Side-chain replacements in a minibinder against Kocuria rosea terminase

The target is terminase from Kocuria rosea, possibly a single domain of it: MPELKDAAQETAHEKRRAPRGLGDDGRKLWSSIVKDFELTESEAVILEEAARCRDRIKQLRTVVDAEGVTVMSPQGVKAHPALVEERNQRKLVGQLLASMRLPDLEDEQGTNSRGFYRPRAV

The starting minibinder is: SSMTPEERKAKIEALIMQSAMSITFVYIIAKEGLSGEALAEFKDKHDEAMEAKTAEEMREKFLKVLKEKGFEEALKEFLNQ

Predicted complex (target, then binder):
């Protein structure tokens, strides 16, 4: 395996750069992962999508912070669509990161789905 | 900045469509086992669709990409989950 490692080291010399167009939150997520993990091609694509989700979460939070958690509709008060979507995006980030099968995530409990249970609604 | 209600609705709809495209895109990558040039091409087209001006344009472009790449069956399976 030394020959494969040497070839990987030469390729890794051009360490993956953050995708263009990420905001601050997306770049933070990207950097936090690539710092500690060498990603496959598909894992890097998945991480980019998760990073963009973090930026979308920030945008949705900004709308909610400015407008509150509810809106008025013809049928009365209802949850702000941006708040609903923010919750969905936070779930999506977790799902995308879990699908990358990073060693720390797989080793955490080494057991059935209990170690990766889906949180109940708050 | 002050947006009209219509502009705000359109922005939120675009963010929602981008999210739907992201999860579908990743599902298809895994389902089809994409790598190399096929993955790079699909990613390029996905990213182009993400930059469309409206949610409707994003959806139209993304569905066109899925049809061109032959991923309609994978989309159907995703939507049935």
């Amino acid at each position: 395996m030394p020959e494969l490692k040497d070839a990987a080291q030469e390729t890794a010399h051009e360490k993956r750069r953050a995708p263009r167009g990420l905001g601050d939150d997306g770049r933070k997520l990207w950097s936090s992962i690539v710092k500690d993990f060498e990603l496959t091609e598909s894992e890097a694509v998945i991480l980019e999508e998760a990073a963009r989700c973090r930026d979308r979460i920030k945008q949705l939070r900004t709308v909610v912070d400015a407008e509150g958690v509810t809106v008025m509709s013809p049928q009365g008060v209802k949850a702000h669509p941006a708040l609903v979507e923010e919750r969905n995006q936070r779930k999506l980030v977790g799902q995308l990161l879990a699908s990358m099968r990073l060693p720390d995530l797989e080793d955490e409990q080494g057991t059935n789905s209990r170690g990766f249970y889906r949180p109940r609604a708050v | 900045s002050s947006m009209t209600p219509e502009e705000r609705k359109a922005k939120i709809e675009a963010l929602i469509m981008q999210s739907a495209m992201s999860i579908t895109f990743v599902y298809i990558i895994a389902k089809e086992g994409l790598s190399g040039e096929a993955l790079a091409e699909f990613k390029d087209k996905h990213d182009e669709a993400m930059e469309a001006k409206t949610a409707e344009e994003m959806r139209e472009k993304f569905l066109k990409v899925l049809k061109e790449k032959g991923f309609e069956e994978a989309l159907k399976e995703f939507l049935n989950q």

All structures here are modelled, so read every effect on binding as a prediction, not a measurement.

Round 1 tries Q18Y + S35R. In the binder's first helix, Q18 rests against target R56, while S35, in a loop, grazes target E41. The predicted hold is neither tighter nor looser. The new side chains keep the same partners, suggesting some tolerance at both sites. The starting design remains the parent sequence, the best so far and the basis for the next round.

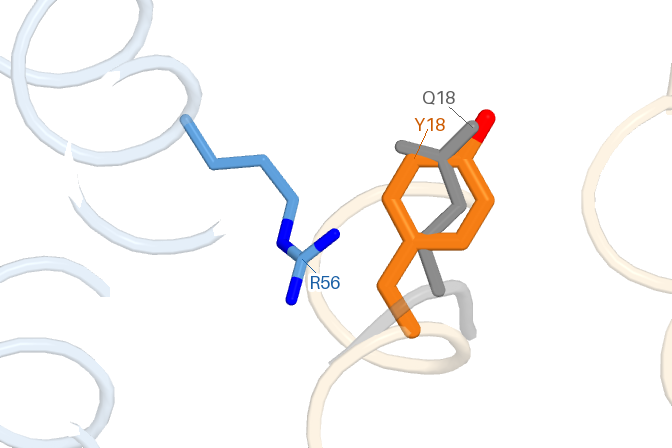
Q18Y beside target R56, with the old side chain gray, the new one orange and target residues blue. The close-ups each come from a single predicted structure, whose polar contacts are dashed; a bond that most other predictions lack is treated as absent in the text.

Round 2 makes the replacement S19M in helix 1, where serine hydrogen-bonds to target E85 and Q89. This binder is a weaker predicted hit than the parent sequence and is dropped. The model cannot place it reliably, perhaps because methionine is too long for the space.

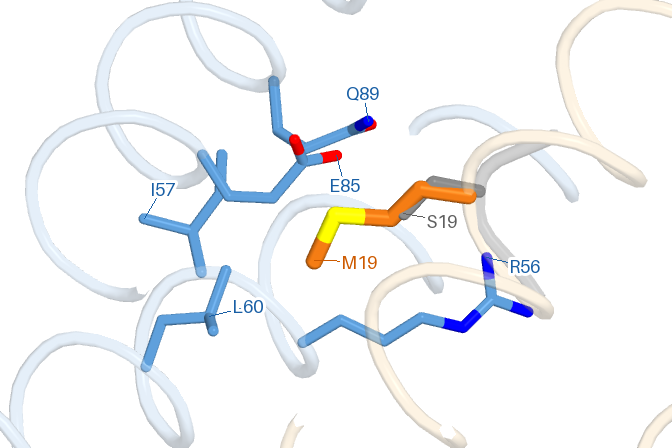
S19M with target R56, I57, L60, E85 and Q89.

Round 3 tests M50A in helix 2, where methionine only brushes target E49 and R56. Modelled with the target, the variant seems a weaker binder and is discarded. Its placement is uncertain, and such light contacts do not explain the loss.

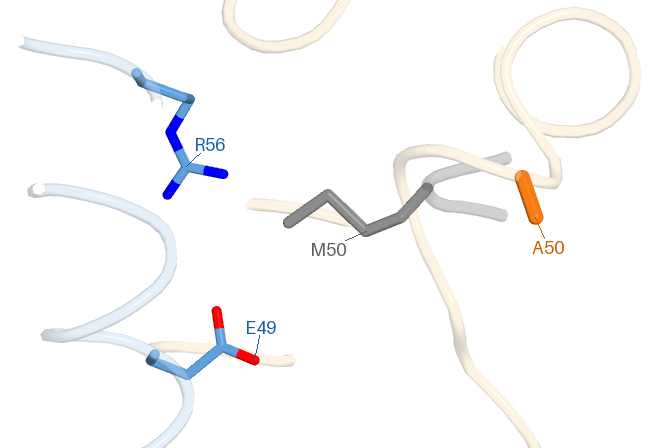
M50A laid onto the earlier pose, with target E49 and R56.

Round 4 pairs I16N + S22Y in helix 1. I16 leans on target E85, and S22 hydrogen-bonds to target E49 and R56. The predicted hold is looser, so neither is kept. No dependable pose emerges. Lost isoleucine packing or crowding by tyrosine could be responsible.

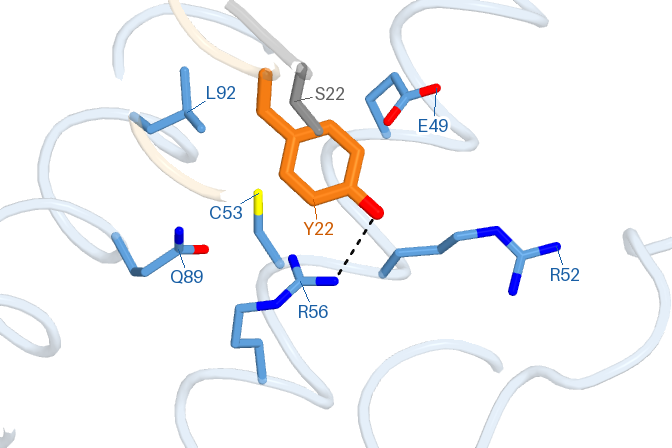
S22Y among target E49, R52, C53, R56, Q89 and L92.

Round 5 tries G36A, at a loop glycine whose backbone hydrogen-bonds to target E41. The result is a weaker predicted hit, and glycine stays. The binding geometry is unresolved. Glycine can adopt backbone angles that other residues resist, and this loop may need them to reach E41.

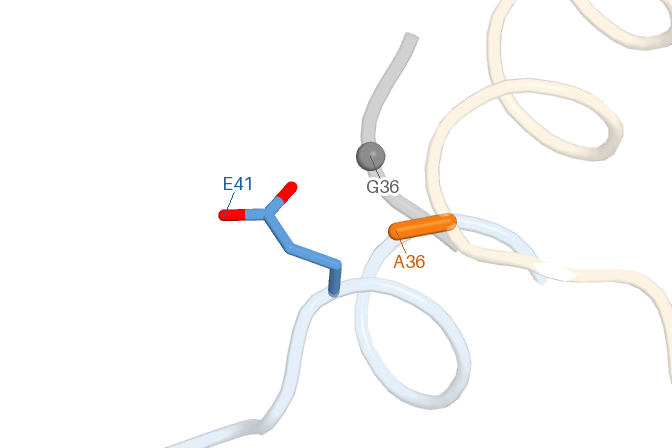
G36A near target E41.

Round 6 combines L15M + L39F. L15 in helix 1 lies against target R56, Q59 and L60, and L39 in helix 2 against target E41, S42 and V45. The modelled variant appears to bind more weakly and is set aside. It has no trustworthy pose. Both replacements remain hydrophobic, so shape may matter at one or both sites.

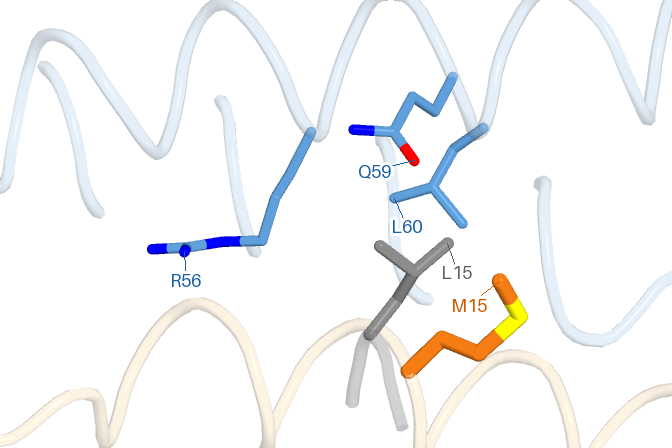
L15M laid onto the earlier pose, with target R56, Q59 and L60.

Round 7 tests S22D, replacing the hydroxyl that bonds to target E49 and R56. The expected hold is looser, and the parent sequence stands. The model settles on no clear arrangement. Aspartate could pair with R56, but its extra bulk and its repulsion from E49 probably outweigh that.

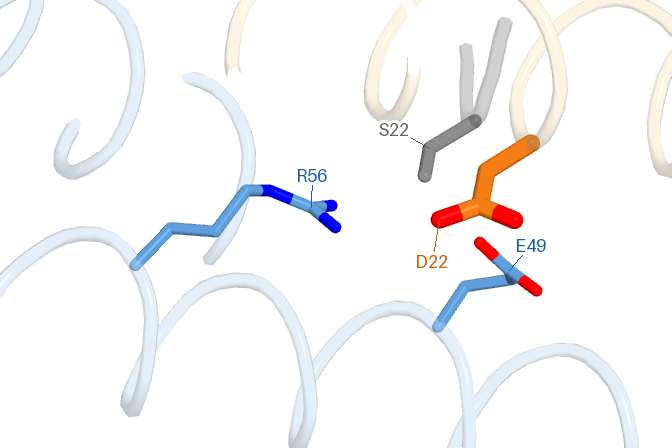
S22D laid onto the earlier pose, with target E49 and R56.

Round 8 tries S19A, removing the hydroxyl that bonds to target E85 and Q89. This binder is predicted to be comparable to the parent sequence and is not adopted. A19 nestles against the same residues, and binder Q18 gains a hydrogen bond to target R56. Taken with S19M, this suggests that small size matters more here than the hydroxyl.

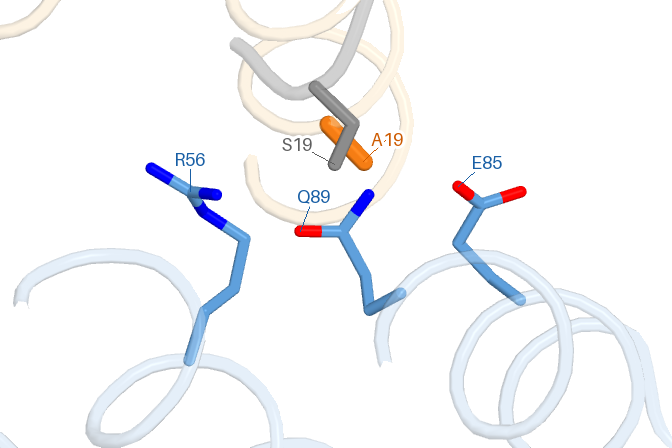
S19A with target R56, E85 and Q89.

Round 9 makes F25G + G36Q. F25 in helix 1 covers target V45 and E49, and G36 supplies the backbone bond to target E41. In the model this seems a weaker binder, and it is dropped. Its position is ill defined. Losing the aromatic ring, loosening the helix or constraining the loop could each contribute.

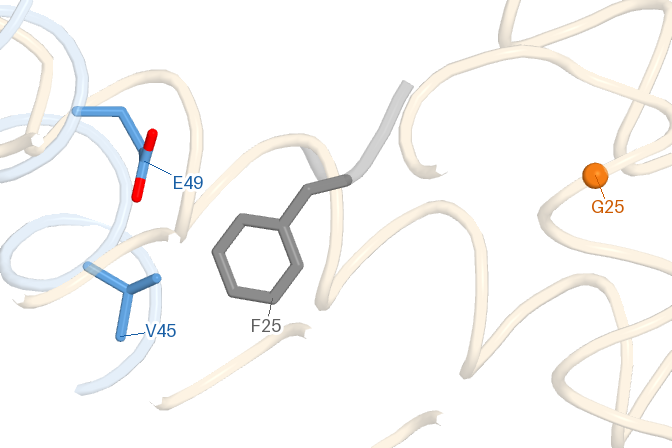
F25G laid onto the earlier pose, with target V45 and E49.

Round 10 pairs V26F + L39K. V26 in helix 1 fits against target I46, E49 and L96, while L39 meets target E41, S42 and V45. The predicted grip loosens, so both are discarded. The complex cannot be modelled with confidence. Phenylalanine may overfill the valine site, or lysine may suit V45 poorly despite the acidic E41 nearby.

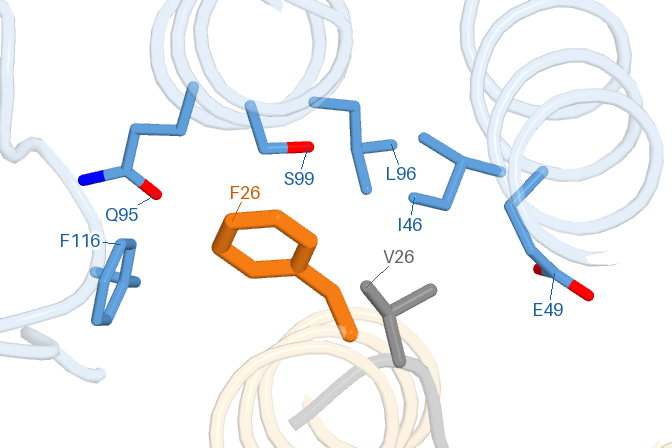
V26F among target I46, E49, Q95, L96, S99 and F116.

Round 11 tests S22K + K43H. S22 bonds to target E49 and R56, while K43 in helix 2 touches target V45 and forms a salt bridge with target E48. The binder is a weaker predicted hit and is not kept. Its pose is doubtful. Lysine may be too long at position 22, and histidine, shorter and mostly neutral, is unlikely to preserve the salt bridge.

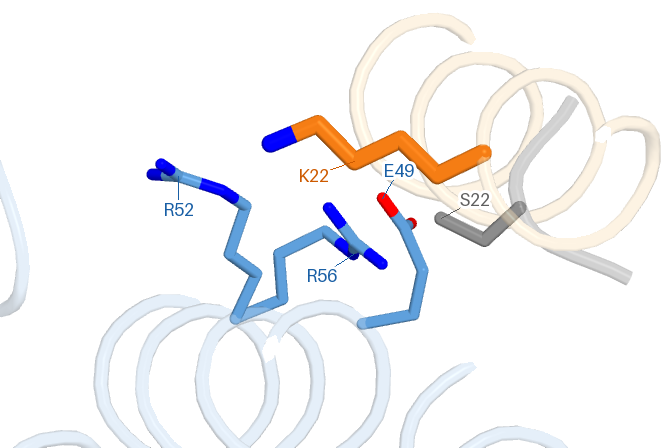
S22K laid onto the earlier pose, with target E49, R52 and R56.

Round 12 tries D47Y + M50Y in helix 2. D47 sits near the like-charged target E48 and E49, and M50 skims target E49 and R56. The modelled variant seems to bind more weakly, leaving the parent sequence unchanged. No convincing pose is found. Any relief of charge repulsion may be outweighed by the bulky rings or the loss of methionine.

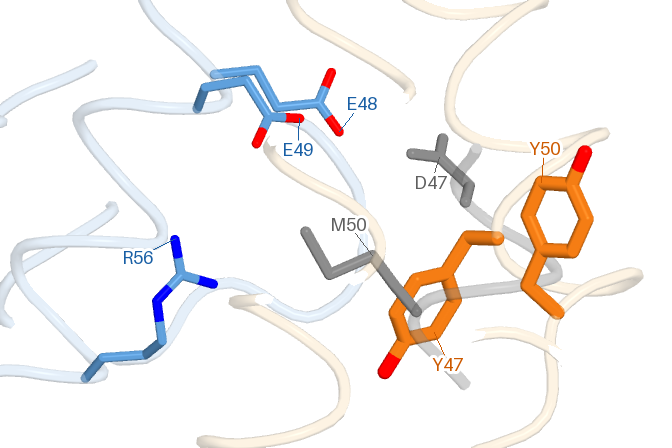
D47Y + M50Y laid onto the earlier pose, with target E48, E49 and R56.

Round 13 combines V26I + G36A, altering the valine against target I46, E49 and L96 and the glycine bonded to target E41. The computed hold is looser, and the pair is dropped. Placement is again unreliable. Since G36A alone already lowers predicted binding, this says little about isoleucine.

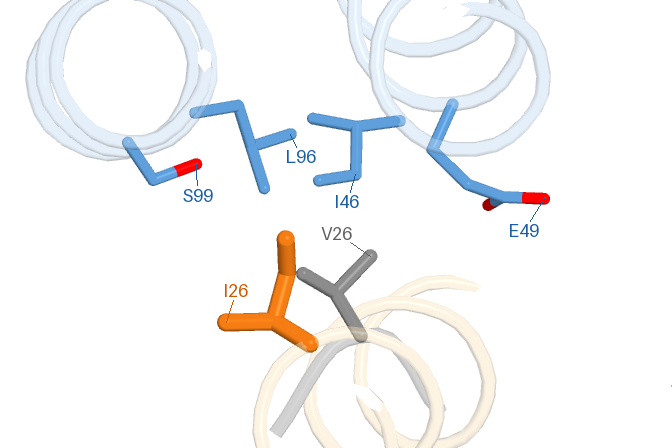
V26I laid onto the earlier pose, with target I46, E49, L96 and S99.

Round 14 makes I23Q + L75A. I23 in helix 1 rests on target L92, while L75 in helix 4 has no lasting target contact. This binder is a stronger predicted hit and becomes the parent sequence. Q23 still meets L92, A75 stays out of contact, and binder K11 now touches target Q59. Glutamine may suit the site by retaining some packing while adding a polar tip, but neither replacement can be credited alone.

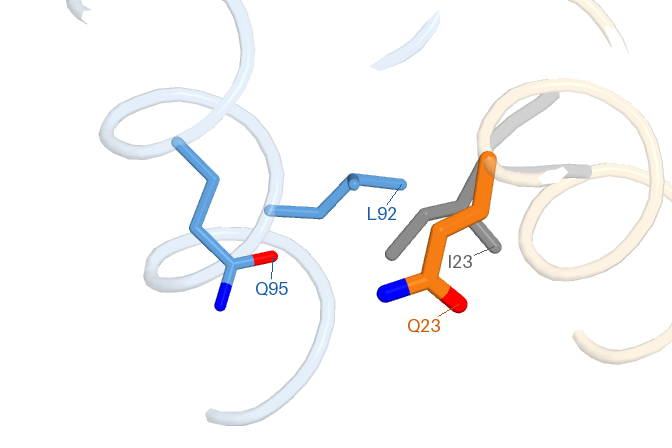
I23Q with target L92 and Q95.

Round 15 tries S22D in the new parent sequence, where serine presses against target E49 and bonds to both it and R56. The modelled variant appears a much weaker binder and is discarded. It lacks a credible pose, consistent with a larger, negative side chain fitting badly beside E49.

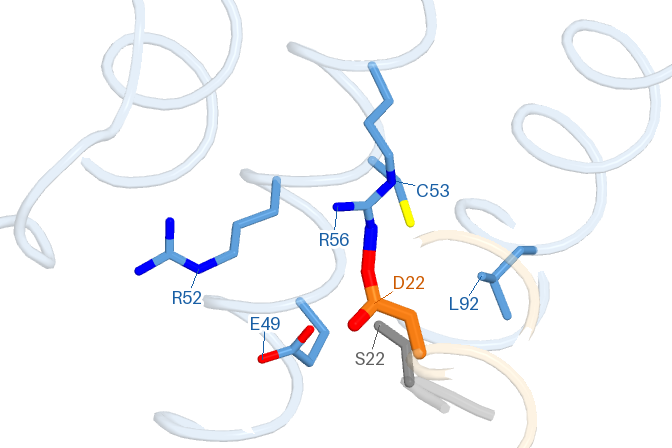
S22D among target E49, R52, C53, R56 and L92.

Round 16 tests S22A, giving up those hydrogen bonds to target E49 and R56. The predicted hold is tighter, and this becomes the parent sequence. A22 stays against E49, and its backbone hydrogen-bonds to Y117 in the target's C-terminal stretch. Together with the larger replacements, this suggests a cramped site where the hydroxyl is dispensable. Alanine may also steady the helix.

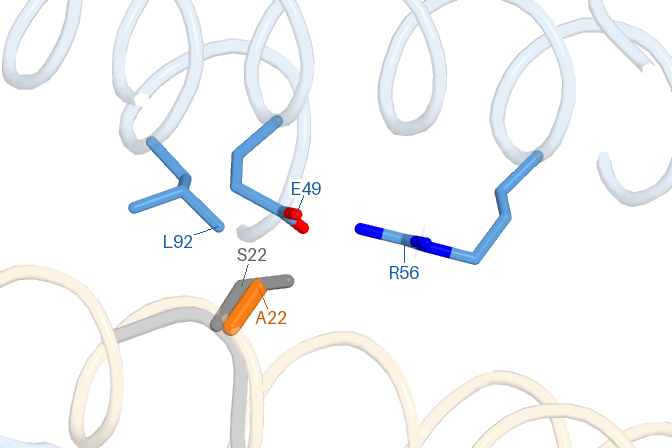
S22A with target E49, R56 and L92.

Round 17 pairs Q23N + R59W. Q23 now lies against target L92 and Y117, bonds through its backbone to Y117, and also bonds to the backbone of target R120. R59 in helix 3 just reaches target V122. The binder is a far weaker predicted hit and is dropped. Its docking is uncertain. Asparagine is shorter and less suited to helices, but the bulky tryptophan could equally be responsible.

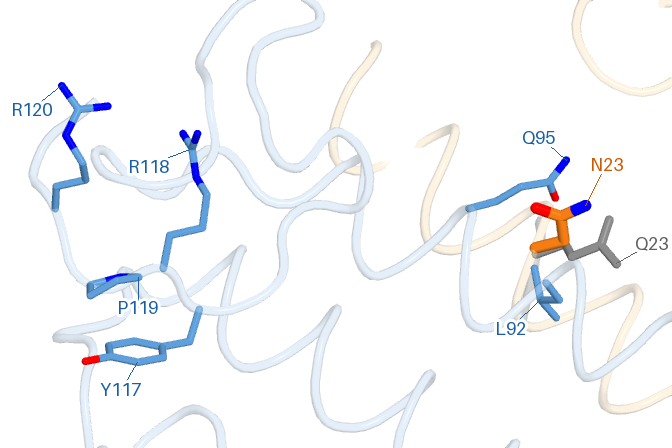
Q23N with target L92, Q95, Y117, R118, P119 and R120.

Round 18 tries E13A, at a helix 1 position with no consistent target contact. Modelled with the target, the variant seems a stronger binder and becomes the parent sequence. A13 makes no lasting contact either, so contacts do not explain the gain. Helix stability or reduced negative charge might play a part.

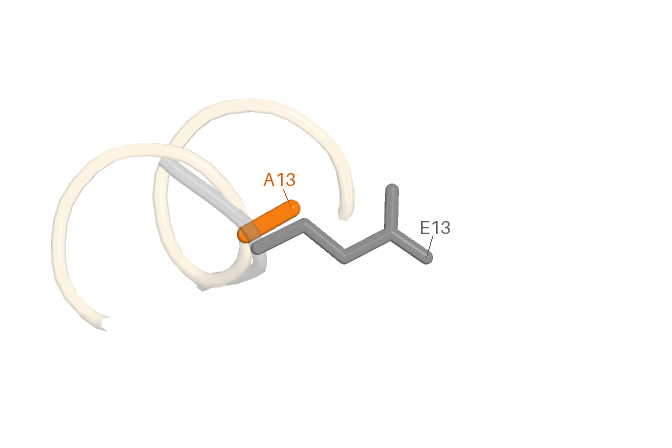
E13A, with no target residue close enough to draw.

Round 19 combines A20K + Q23R in helix 1. A20 has no persistent target partner, and Q23 rests on target L92. The predicted hold is tighter, and both are carried forward. The pose shifts, neither new residue makes a stable contact, and binder I12 leaves target A82. Added positive charge might complement the target's glutamates at a distance, but the contacts offer no explanation.

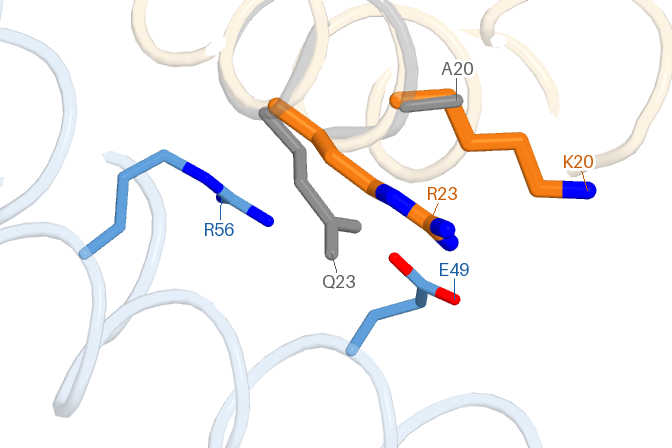
A20K + Q23R with target E49 and R56, the old binder laid onto the new pose.

This is the best design overall, carrying E13A + A20K + S22A + I23R + L75A relative to the start. It has a confidently modelled interface and far better predicted binding. Its sequence is: SSMTPEERKAKIAALIMQSKMARTFVYIIAKEGLSGEALAEFKDKHDEAMEAKTAEEMREKFLKVLKEKGFEEAAKEFLNQ

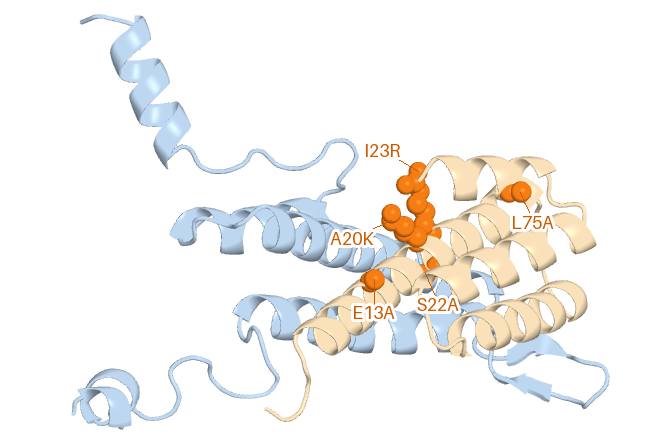
The final complex, with the target pale blue, the binder pale orange and side chains that differ from the start as orange spheres.

The predictions favor a binder that meets the target's helical face around R56, Q89 and L92 with small side chains: alanine at binder position 22 and serine or alanine at 19. Larger residues there are best avoided, even when their charge seems to match a neighbor. The models also favor keeping G36, which bonds to target E41 in the earlier poses, and M50.

Binder L15, I16, F25, V26 and L39 provide hydrophobic packing in the starting pose, and K43 pairs with target E48. Keeping them is the cautious choice, though each was replaced only alongside another residue and the pose later shifted. Long polar side chains at 23, lysine at 20 and alanine at 75 accompany predicted gains, also only in pairs. Alanine at 13 helps on its own, so the predictions reward attention to positions outside the contact surface too.